# Changing a nanobody against a Eubacteriales helicase

The surface this nanobody covers on its target, a helicase from Eubacteriales, is built largely from loops. Two of them present prolines, a leucine and exposed backbone, and nearby lie acidic side chains, an arginine and aromatic rings.

Target, possibly a single domain of the helicase: MRGIVIDPGAKPELYRLPDTLQELQRFMGGYAQRCPIDNKFAALFYLPQAGQSLPTRHYNGRWFYGRLCLVGWRNARMTDLPMPLAEELLQKFTPVEVTP

Starting nanobody: QVQLQESGGGLVQSGGSLRLSCAASRNISSLNAVGWYRQAPGNQRELVASIYRSGRTGYVDSVKGRFTISRDIAENTVYLQMNSLNPEDTAVYYCKGILREGDDLLDYWGKGTQVTVSS

Here is the predicted structure of the unmutated complex.
Amino acid sequence: MRGIVIDPGAKPELYRLPDTLQELQRFMGGYAQRCPIDNKFAALFYLPQAGQSLPTRHYNGRWFYGRLCLVGWRNARMTDLPMPLAEELLQKFTPVEVTP
Amino acid sequence: QVQLQESGGGLVQSGGSLRLSCAASRNISSLNAVGWYRQAPGNQRELVASIYRSGRTGYVDSVKGRFTISRDIAENTVYLQMNSLNPEDTAVYYCKGILREGDDLLDYWGKGTQVTVSS
Repeated sequence: MRGIVIDPGAKPELYRLPDTLQELQRFMGGYAQRCPIDNKFAALFYLPQAGQSLPTRHYNGRWFYGRLCLVGWRNARMTDLPMPLAEELLQKFTPVEVTP
Repeated sequence: QVQLQESGGGLVQSGGSLRLSCAASRNISSLNAVGWYRQAPGNQRELVASIYRSGRTGYVDSVKGRFTISRDIAENTVYLQMNSLNPEDTAVYYCKGILREGDDLLDYWGKGTQVTVSS
């Protein structure tokens, strides 16, 4: 499944992600939750228990920690991330945000 | 495998300064990020400061303006300069490295160094 992985201190990168939640959670290293984003055809997956990890990105007024994944989202299911949307999201998450 | 070793801890008077060092067994520019954490007795380990591969840094509010994280790539070492110390800074300080290897995002911890700030 086409998606984006964002690790602490790294630029976002296109990645072939697992297409089941169970396998995605294994890839991410724990229990993952979905955060809606501005575009309804994509979703951000994150680890809610990553508070002892390093900050990865600031988004929509909140800090996310550890490994993040962006996937396509349609009809409450993970899908391939459409390439135009993937290009947009790669640019949006290119800056590494850290809090002073 | 990455090995991290902290040093520079000790006993210091309130208002004093210490510099902690975290020596790495591999090129620190290959790490995604390095963070300093601290743990006081009875508390959870908490992030204090971070430095990312890009050189960007971050701090928690309780240490902003007093602590500075930096690195020396040639020495393979990350530093935490701690100024204006107070007794609430008393803790074991740990460095943590994050490394991406293939599909895996791996964490490496140092063994810690004690910092004690007396009044």

All structures and binding effects described here are computed predictions, not measurements. Residues are numbered sequentially along each chain, without an antibody numbering scheme. Each mutant is compared with the parent, the best design so far, and its changes carry forward only if it becomes the parent.

## K96Y and I98F

In the binder's CDR3, Lys96 hydrogen-bonds to the backbone of target Gln52, and Ile98 rests against target Leu54. What do two aromatic rings do here?

Prediction: The pair is very harmful. No reliable binding arrangement emerges, so any crowding by the rings is conjecture.

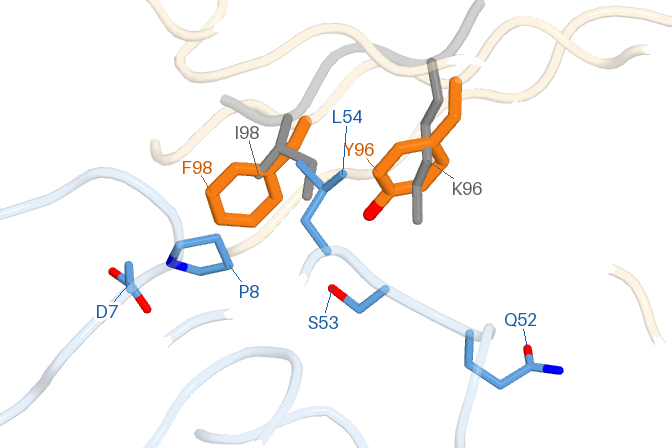
I98F and K96Y near target Pro8, Gln52 and Leu54, with old side chains gray, new ones orange and target residues blue. Only one of the repeated predictions is pictured each time, with dashes for its possible hydrogen bonds; the description keeps to bonds found in a majority of the models.

## S50W and I98L

Binder Ser50, in CDR2, only grazes target Leu54, which binder Ile98 also touches. How do tryptophan and leucine compare?

Prediction: The mutant comes out ahead and becomes the parent. Trp50 lies against target Leu54, Pro55 and Pro100, while Leu98 reaches target Pro8 as well as Leu54. Fuller cover of these nonpolar side chains probably outweighs binder Tyr52's lost packing against Pro55, though neither change is tested alone.

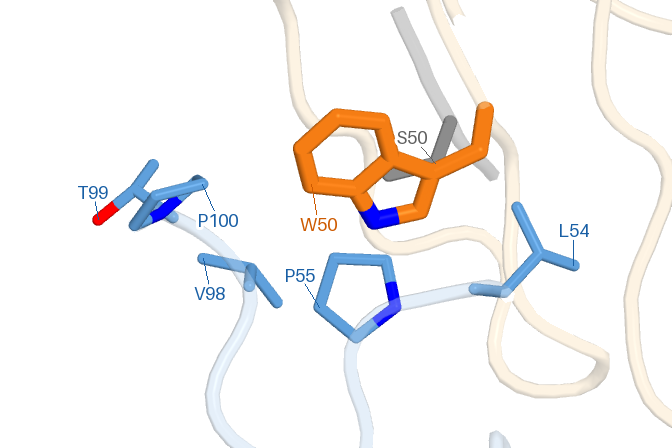
S50W beside target Leu54, Pro55 and Pro100.

## S54N and D104R

Binder Ser54 in CDR2 has no lasting contact, and Asp104 in CDR3 just brushes target Arg67. What follows from an asparagine and a charge reversal at these positions?

Prediction: A stronger binder is expected, and it becomes the parent. Neither new side chain gains a contact, so local chemistry does not explain the result. Elsewhere, binder Tyr37 meets target Leu54 and binder Tyr52 regains Pro55, while binder Arg56 eases off target Val96.

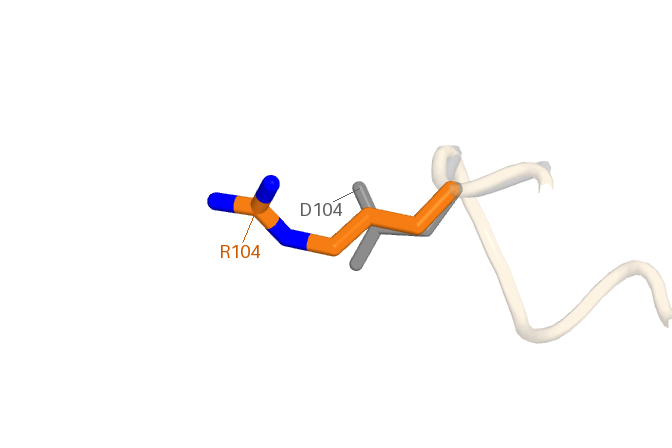
D104R, with no target residue near enough to draw.

## R100S and L105F

In CDR3, binder Arg100 forms salt bridges with target Asp7 and Glu13 and a hydrogen bond with Tyr15, despite the nearby positive Arg67. Binder Leu105 leans on Asp7 and Arg67. How do serine and phenylalanine fare?

Prediction: This mutant falls far behind. Ser100 hydrogen-bonds to target Asp7 and Arg67, and Phe105 adds contact with Pro8 and Gly66. These gains apparently cannot replace the salt bridges.

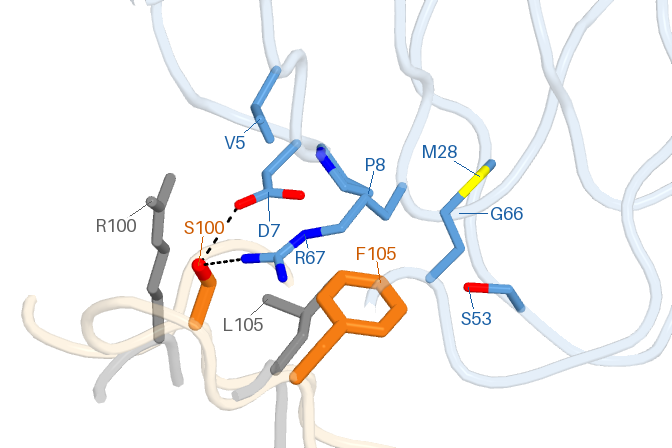
R100S and L105F around target Asp7, Pro8, Gly66 and Arg67.

## N32W and R53F

Binder Asn32 in CDR1 hydrogen-bonds to the backbone of target Pro8, and Arg53 in CDR2 skims target Gly9. What happens when both become aromatic?

Prediction: Binding is expected to be much weaker. Trp32 keeps the hydrogen bond, and both rings reach target Ala10. However, binder Tyr37 loses target Gln52 and Leu54, suggesting that bulk at one loop disturbs the fit at the other.

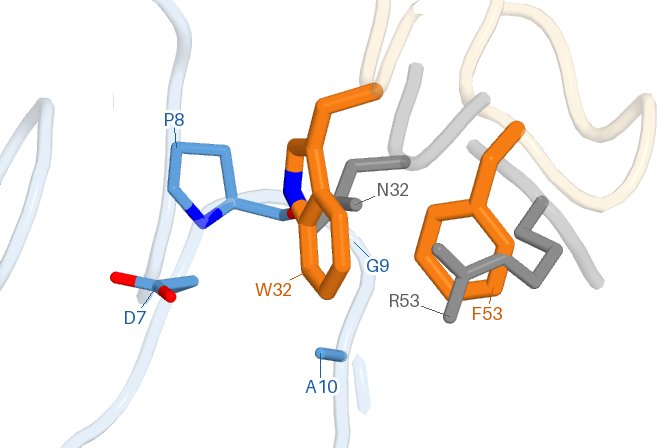
N32W and R53F along target Asp7, Pro8, Gly9 and Ala10.

## Y52R and R53L

Binder Tyr52 in CDR2 touches target Pro8, Gly9, Pro55 and Val96, and hydrogen-bonds to the Pro55 backbone. Binder Arg53 hardly reaches Gly9. What do arginine and leucine offer?

Prediction: The changes are strongly harmful, and the complex cannot be modelled with confidence. A flexible, charged chain is plausibly a poor substitute for a ring among prolines.

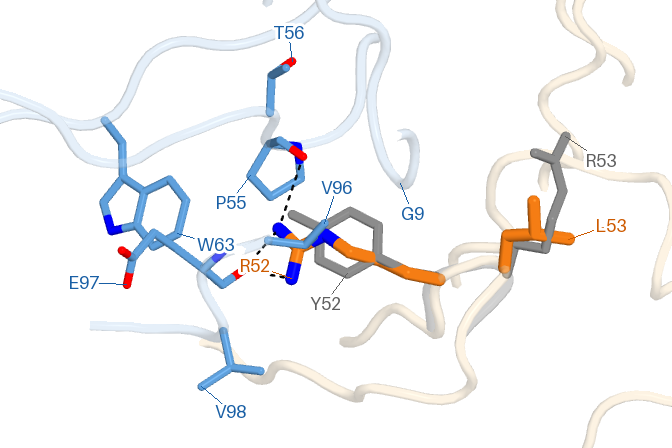
Y52R and R53L near target Gly9, Pro55 and Val96.

## Y52H and L105F

Binder Tyr52 spans target Pro8 and Pro55, while binder Leu105 sits against target Asp7 and Arg67. What is the effect of histidine and phenylalanine?

Prediction: The mutant trails the parent by a wide margin. His52 retains the hydrogen bond to target Pro55 but loses Pro8 and Val96, so that bond alone seems insufficient. Phe105 trades target Asp7 for Met28 and Gly29 and may share the blame.

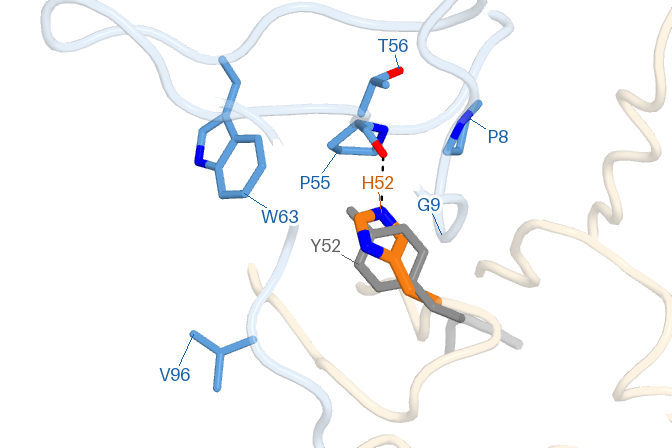
Y52H among target Pro8, Gly9, Pro55 and Thr56.

## G35N and T57L

Binder Gly35 in CDR1 has only glancing contact with target Leu54, and Thr57 in CDR2 has none that persists. What do larger residues bring?

Prediction: A weaker binder is expected. Asn35 presses on target Leu54, while Leu57 scarcely reaches the target. Binder Tyr37 loses Leu54, and binder Leu47 and Tyr52 lose packing against Pro55, so the added side chain at 35 may displace this loop.

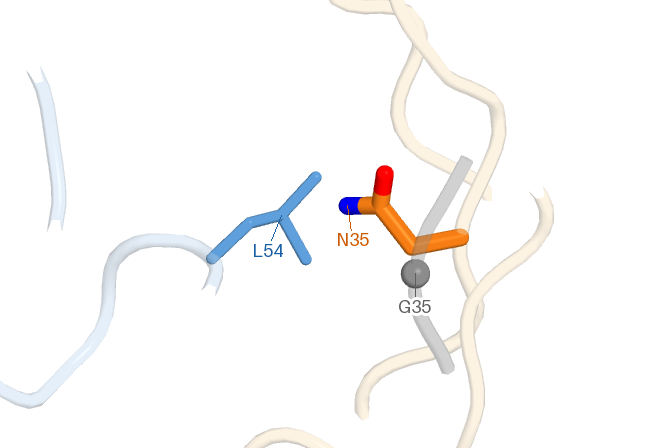
G35N next to target Leu54.

## G35L and Y52L

Binder Gly35 lies at the edge of target Leu54, and binder Tyr52 links target Pro8, Gly9, Pro55 and Val96. How does leucine serve at both positions?

Prediction: The pair does substantial harm. Leu35 meets target Leu54, but binder Tyr37 and Leu47 lose contacts with that loop. Leu52 retains only Gly9, probably because it lacks tyrosine's reach and hydroxyl.

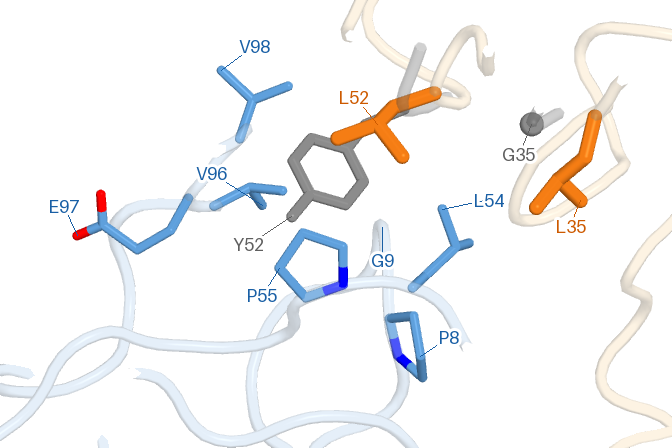
Y52L and G35L near target Gly9, Leu54 and Pro55.

## G35I and R100H

Binder Gly35 is just within reach of target Leu54, and binder Arg100 pairs with target Asp7 and Glu13. What comes of isoleucine and histidine?

Prediction: The mutant ends up far behind, and the binder shifts on the target. Ile35 contacts Leu54 while other binder residues lose hold of that loop. His100 touches Asp7 without salt bridges, as might be expected of a shorter, mostly neutral side chain.

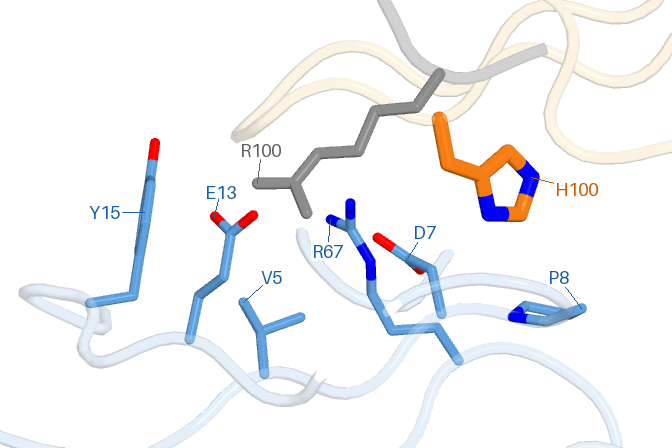
R100H facing target Asp7, Glu13, Tyr15 and Arg67.

## W50E and L98K

In this parent, binder Trp50 covers target Pro55, and binder Leu98 lies against target Pro8 and Leu54. How does this region respond to charged residues?

Prediction: A much weaker binder is expected, with no dependable placement on the target. Burying charges against nonpolar side chains is a likely cost.

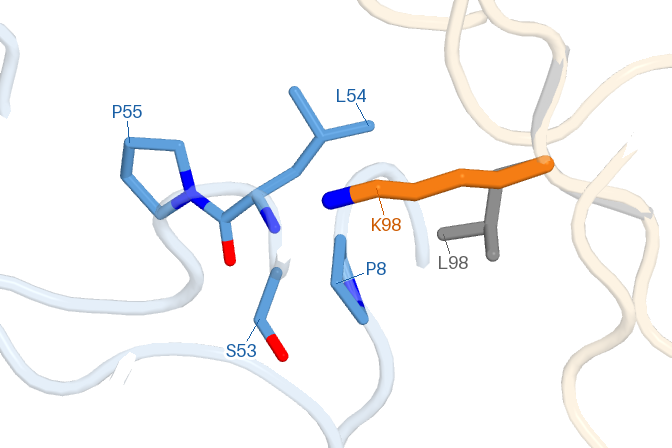
L98K near target Pro8, Leu54 and Pro55, with the mutant overlaid on the parent's pose.

## R56Y and L98K

Binder Arg56 in CDR2 lightly brushes target Val96 and Glu97, while binder Leu98 touches target Pro8 and Leu54. What does lysine do when paired with tyrosine?

Prediction: The combination is severely harmful, again leaving the binding arrangement uncertain. Lys98 is common to this mutant and the previous one, making it the likelier cause, though it is never isolated.

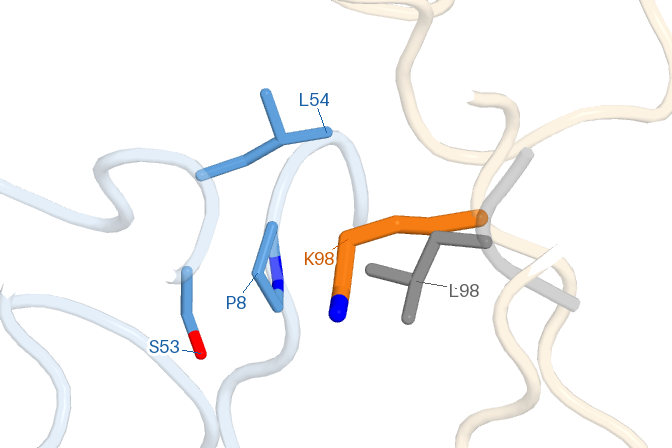
L98K beside target Pro8, Ser53 and Leu54.

## K96M and D103F

Binder Lys96 bonds to the backbone of target Gln52 and touches Leu54. Binder Asp103, in CDR3, hydrogen-bonds to target Tyr15, lies against Tyr15 and Phe27, and bonds through its backbone to Arg67. How do nonpolar replacements perform?

Prediction: This mutant comes out behind. Phe103 keeps target Phe27 and Arg67 but loses Tyr15. Met96 keeps Leu54, yet neither it nor binder Tyr37 hydrogen-bonds to Gln52, which may account for the decline.

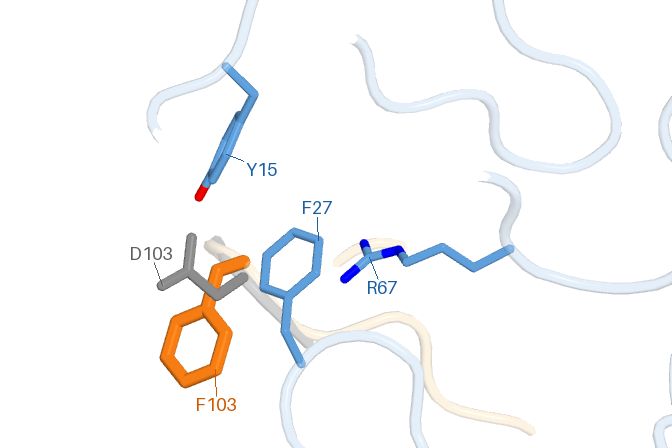
D103F with target Tyr15, Phe27 and Arg67.

## R56Q and D103M

Binder Arg56 is marginally in touch with target Val96 and Glu97, and binder Asp103 sits against target Tyr15 and Phe27. What results from glutamine and methionine?

Prediction: The changes are helpful, and this mutant becomes the parent. Met103 gives up the Tyr15 hydrogen bond but keeps both rings and the backbone bond to Arg67, while binder Arg100 settles against target Asp7. Gln56 remains peripheral. A flexible, nonpolar chain may suit the rings better than a carboxylate, though the credit cannot be divided.

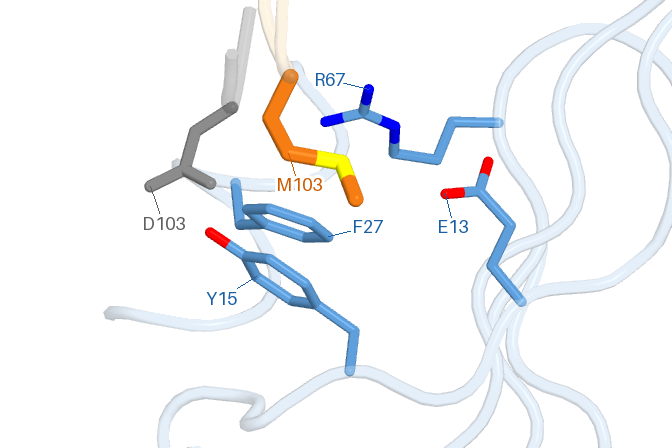
D103M beside target Glu13, Tyr15, Phe27 and Arg67.

## G35W and R100H

Binder Gly35 grazes target Leu54, and binder Arg100 forms salt bridges with target Asp7 and Glu13. How do tryptophan and histidine behave in this parent?

Prediction: Far weaker binding is expected, and no trustworthy complex is obtained. Crowding at 35 and the loss of charge at 100 could each contribute.

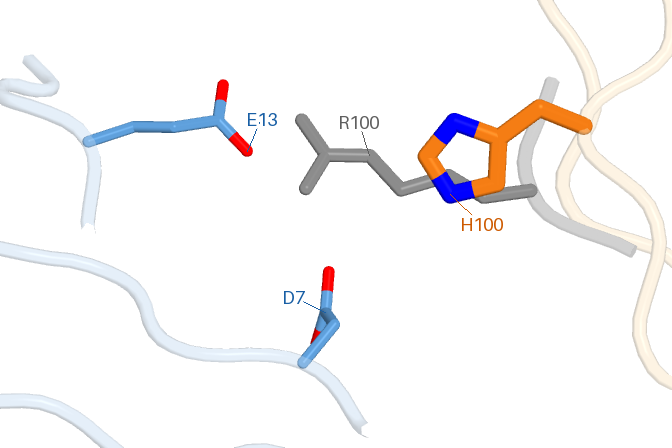
R100H near target Asp7 and Glu13, with the mutant superimposed on the parent's pose.

## A33I and Y52Q

Binder Ala33 in CDR1 only just meets target Leu54, while binder Tyr52 spans target Pro8, Gly9, Pro55 and Val96. What do isoleucine and glutamine contribute?

Prediction: The mutant lags far behind. Ile33 reaches target Pro8 and Leu54, but binder Leu98 loses Leu54, so contact is partly just exchanged. Gln52 of the binder merely skims Gly9, and the missing ring is probably costly.

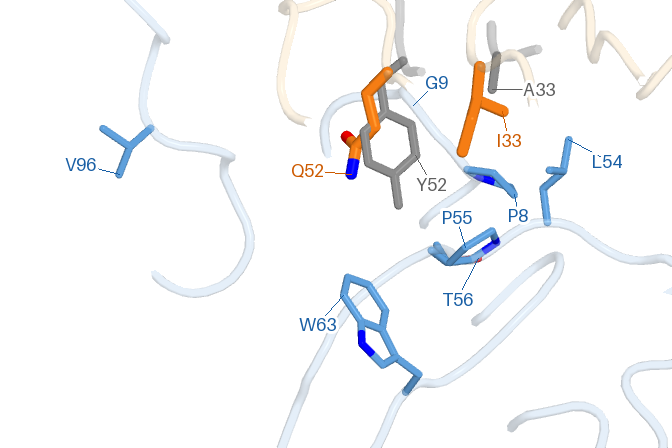
Y52Q and A33I near target Pro8, Gly9, Leu54 and Pro55.

## A33W and Q56I

Binder Ala33 and Gln56 make faint contact with target Leu54 and Val96, respectively. What is the effect of tryptophan and isoleucine?

Prediction: Together they are highly harmful. Ile56 stays at the margin, while Trp33 contacts target Pro8, Leu54 and Pro55. Binder Asn32 moves its hydrogen bond from Pro8 to Gly9, and binder Tyr37 loses target Gln52, suggesting that the ring pushes its neighbors out of place.

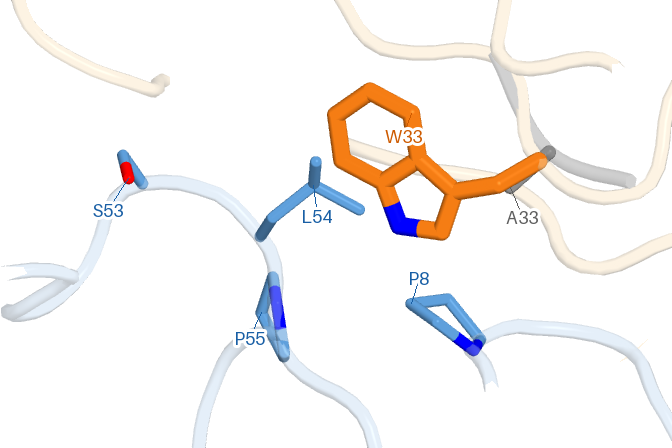
A33W against target Pro8, Leu54 and Pro55.

## L98F and L105M

Binder Leu98 touches target Pro8 and Leu54, and binder Leu105 touches target Asp7 and Arg67. How do other nonpolar shapes compare?

Prediction: This is expected to be a weaker binder. Phe98 adds target Asp7, which Met105 gives up. Binder Asn32 and Tyr52 both lose Pro8, perhaps because the ring takes up more room than leucine.

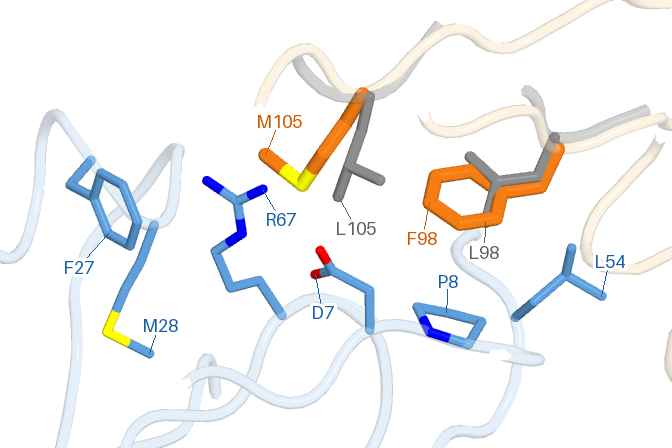
L98F and L105M around target Asp7, Pro8, Leu54 and Arg67.

## W50I and L98Y

Binder Trp50 now rests on target Pro55 and Trp63, with binder Leu98 against target Pro8 and Leu54. What happens when one shrinks and the other grows?

Prediction: The mutant finishes far behind. Ile50 touches target Leu54 and Pro55 but misses Trp63. Tyr98 keeps leucine's partners, yet binder Asn32 loses its bond to Pro8. Reduced cover at 50 and crowding at 98 are both plausible causes.

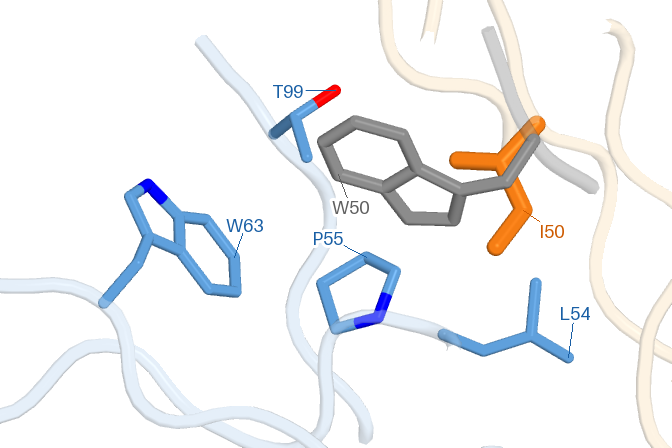
W50I near target Leu54, Pro55 and Trp63.

## What this target wants from a binder

The best design carries S50W, S54N, R56Q, I98L, D103M and D104R. It comes out far ahead of the starting nanobody in the prediction, with a confidently modelled interface.

Its sequence: QVQLQESGGGLVQSGGSLRLSCAASRNISSLNAVGWYRQAPGNQRELVAWIYRNGQTGYVDSVKGRFTISRDIAENTVYLQMNSLNPEDTAVYYCKGLLREGMRLLDYWGKGTQVTVSS

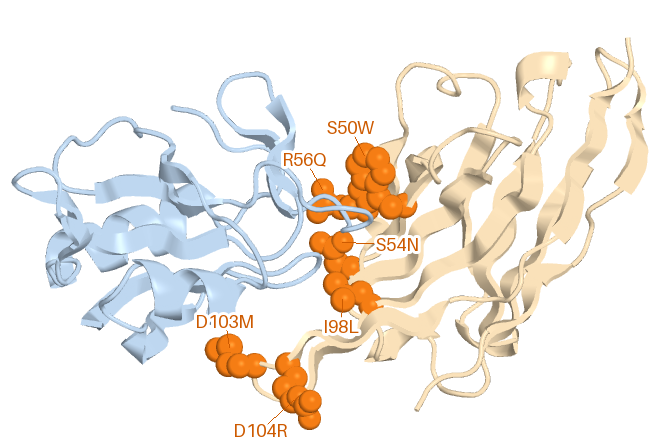
The whole final complex, with the target pale blue, the binder pale orange and side chains that differ from the start as orange spheres.

Because changes come in pairs, the preferences of single positions are inferences. The predictions favor close nonpolar cover of target Pro8, Leu54 and Pro55, supplied by binder Trp50, Tyr52 and Leu98, with framework Tyr37 and Leu47 alongside. Tyr52 offers both a broad ring and a backbone hydrogen bond, and every mutant replacing it falls far behind. Binder Asn32, Tyr37 and Lys96 supply further hydrogen bonds to the target's loop backbones.

Along CDR3, the predictions favor a long, positive arginine at 100 for target Asp7 and Glu13, a flexible methionine at 103 for Tyr15 and Phe27, and leucine at 105 for Asp7 and Arg67. Binder positions 54, 56 and 104 accept changes but make little direct contact.

They disfavor enlarging binder Ala33 or Gly35, placing aromatic rings at 32 and 53 together, and putting charge at 50 or 98 or a ring at 98. In these models, a new contact is seldom worth having when it dislodges the ones around it.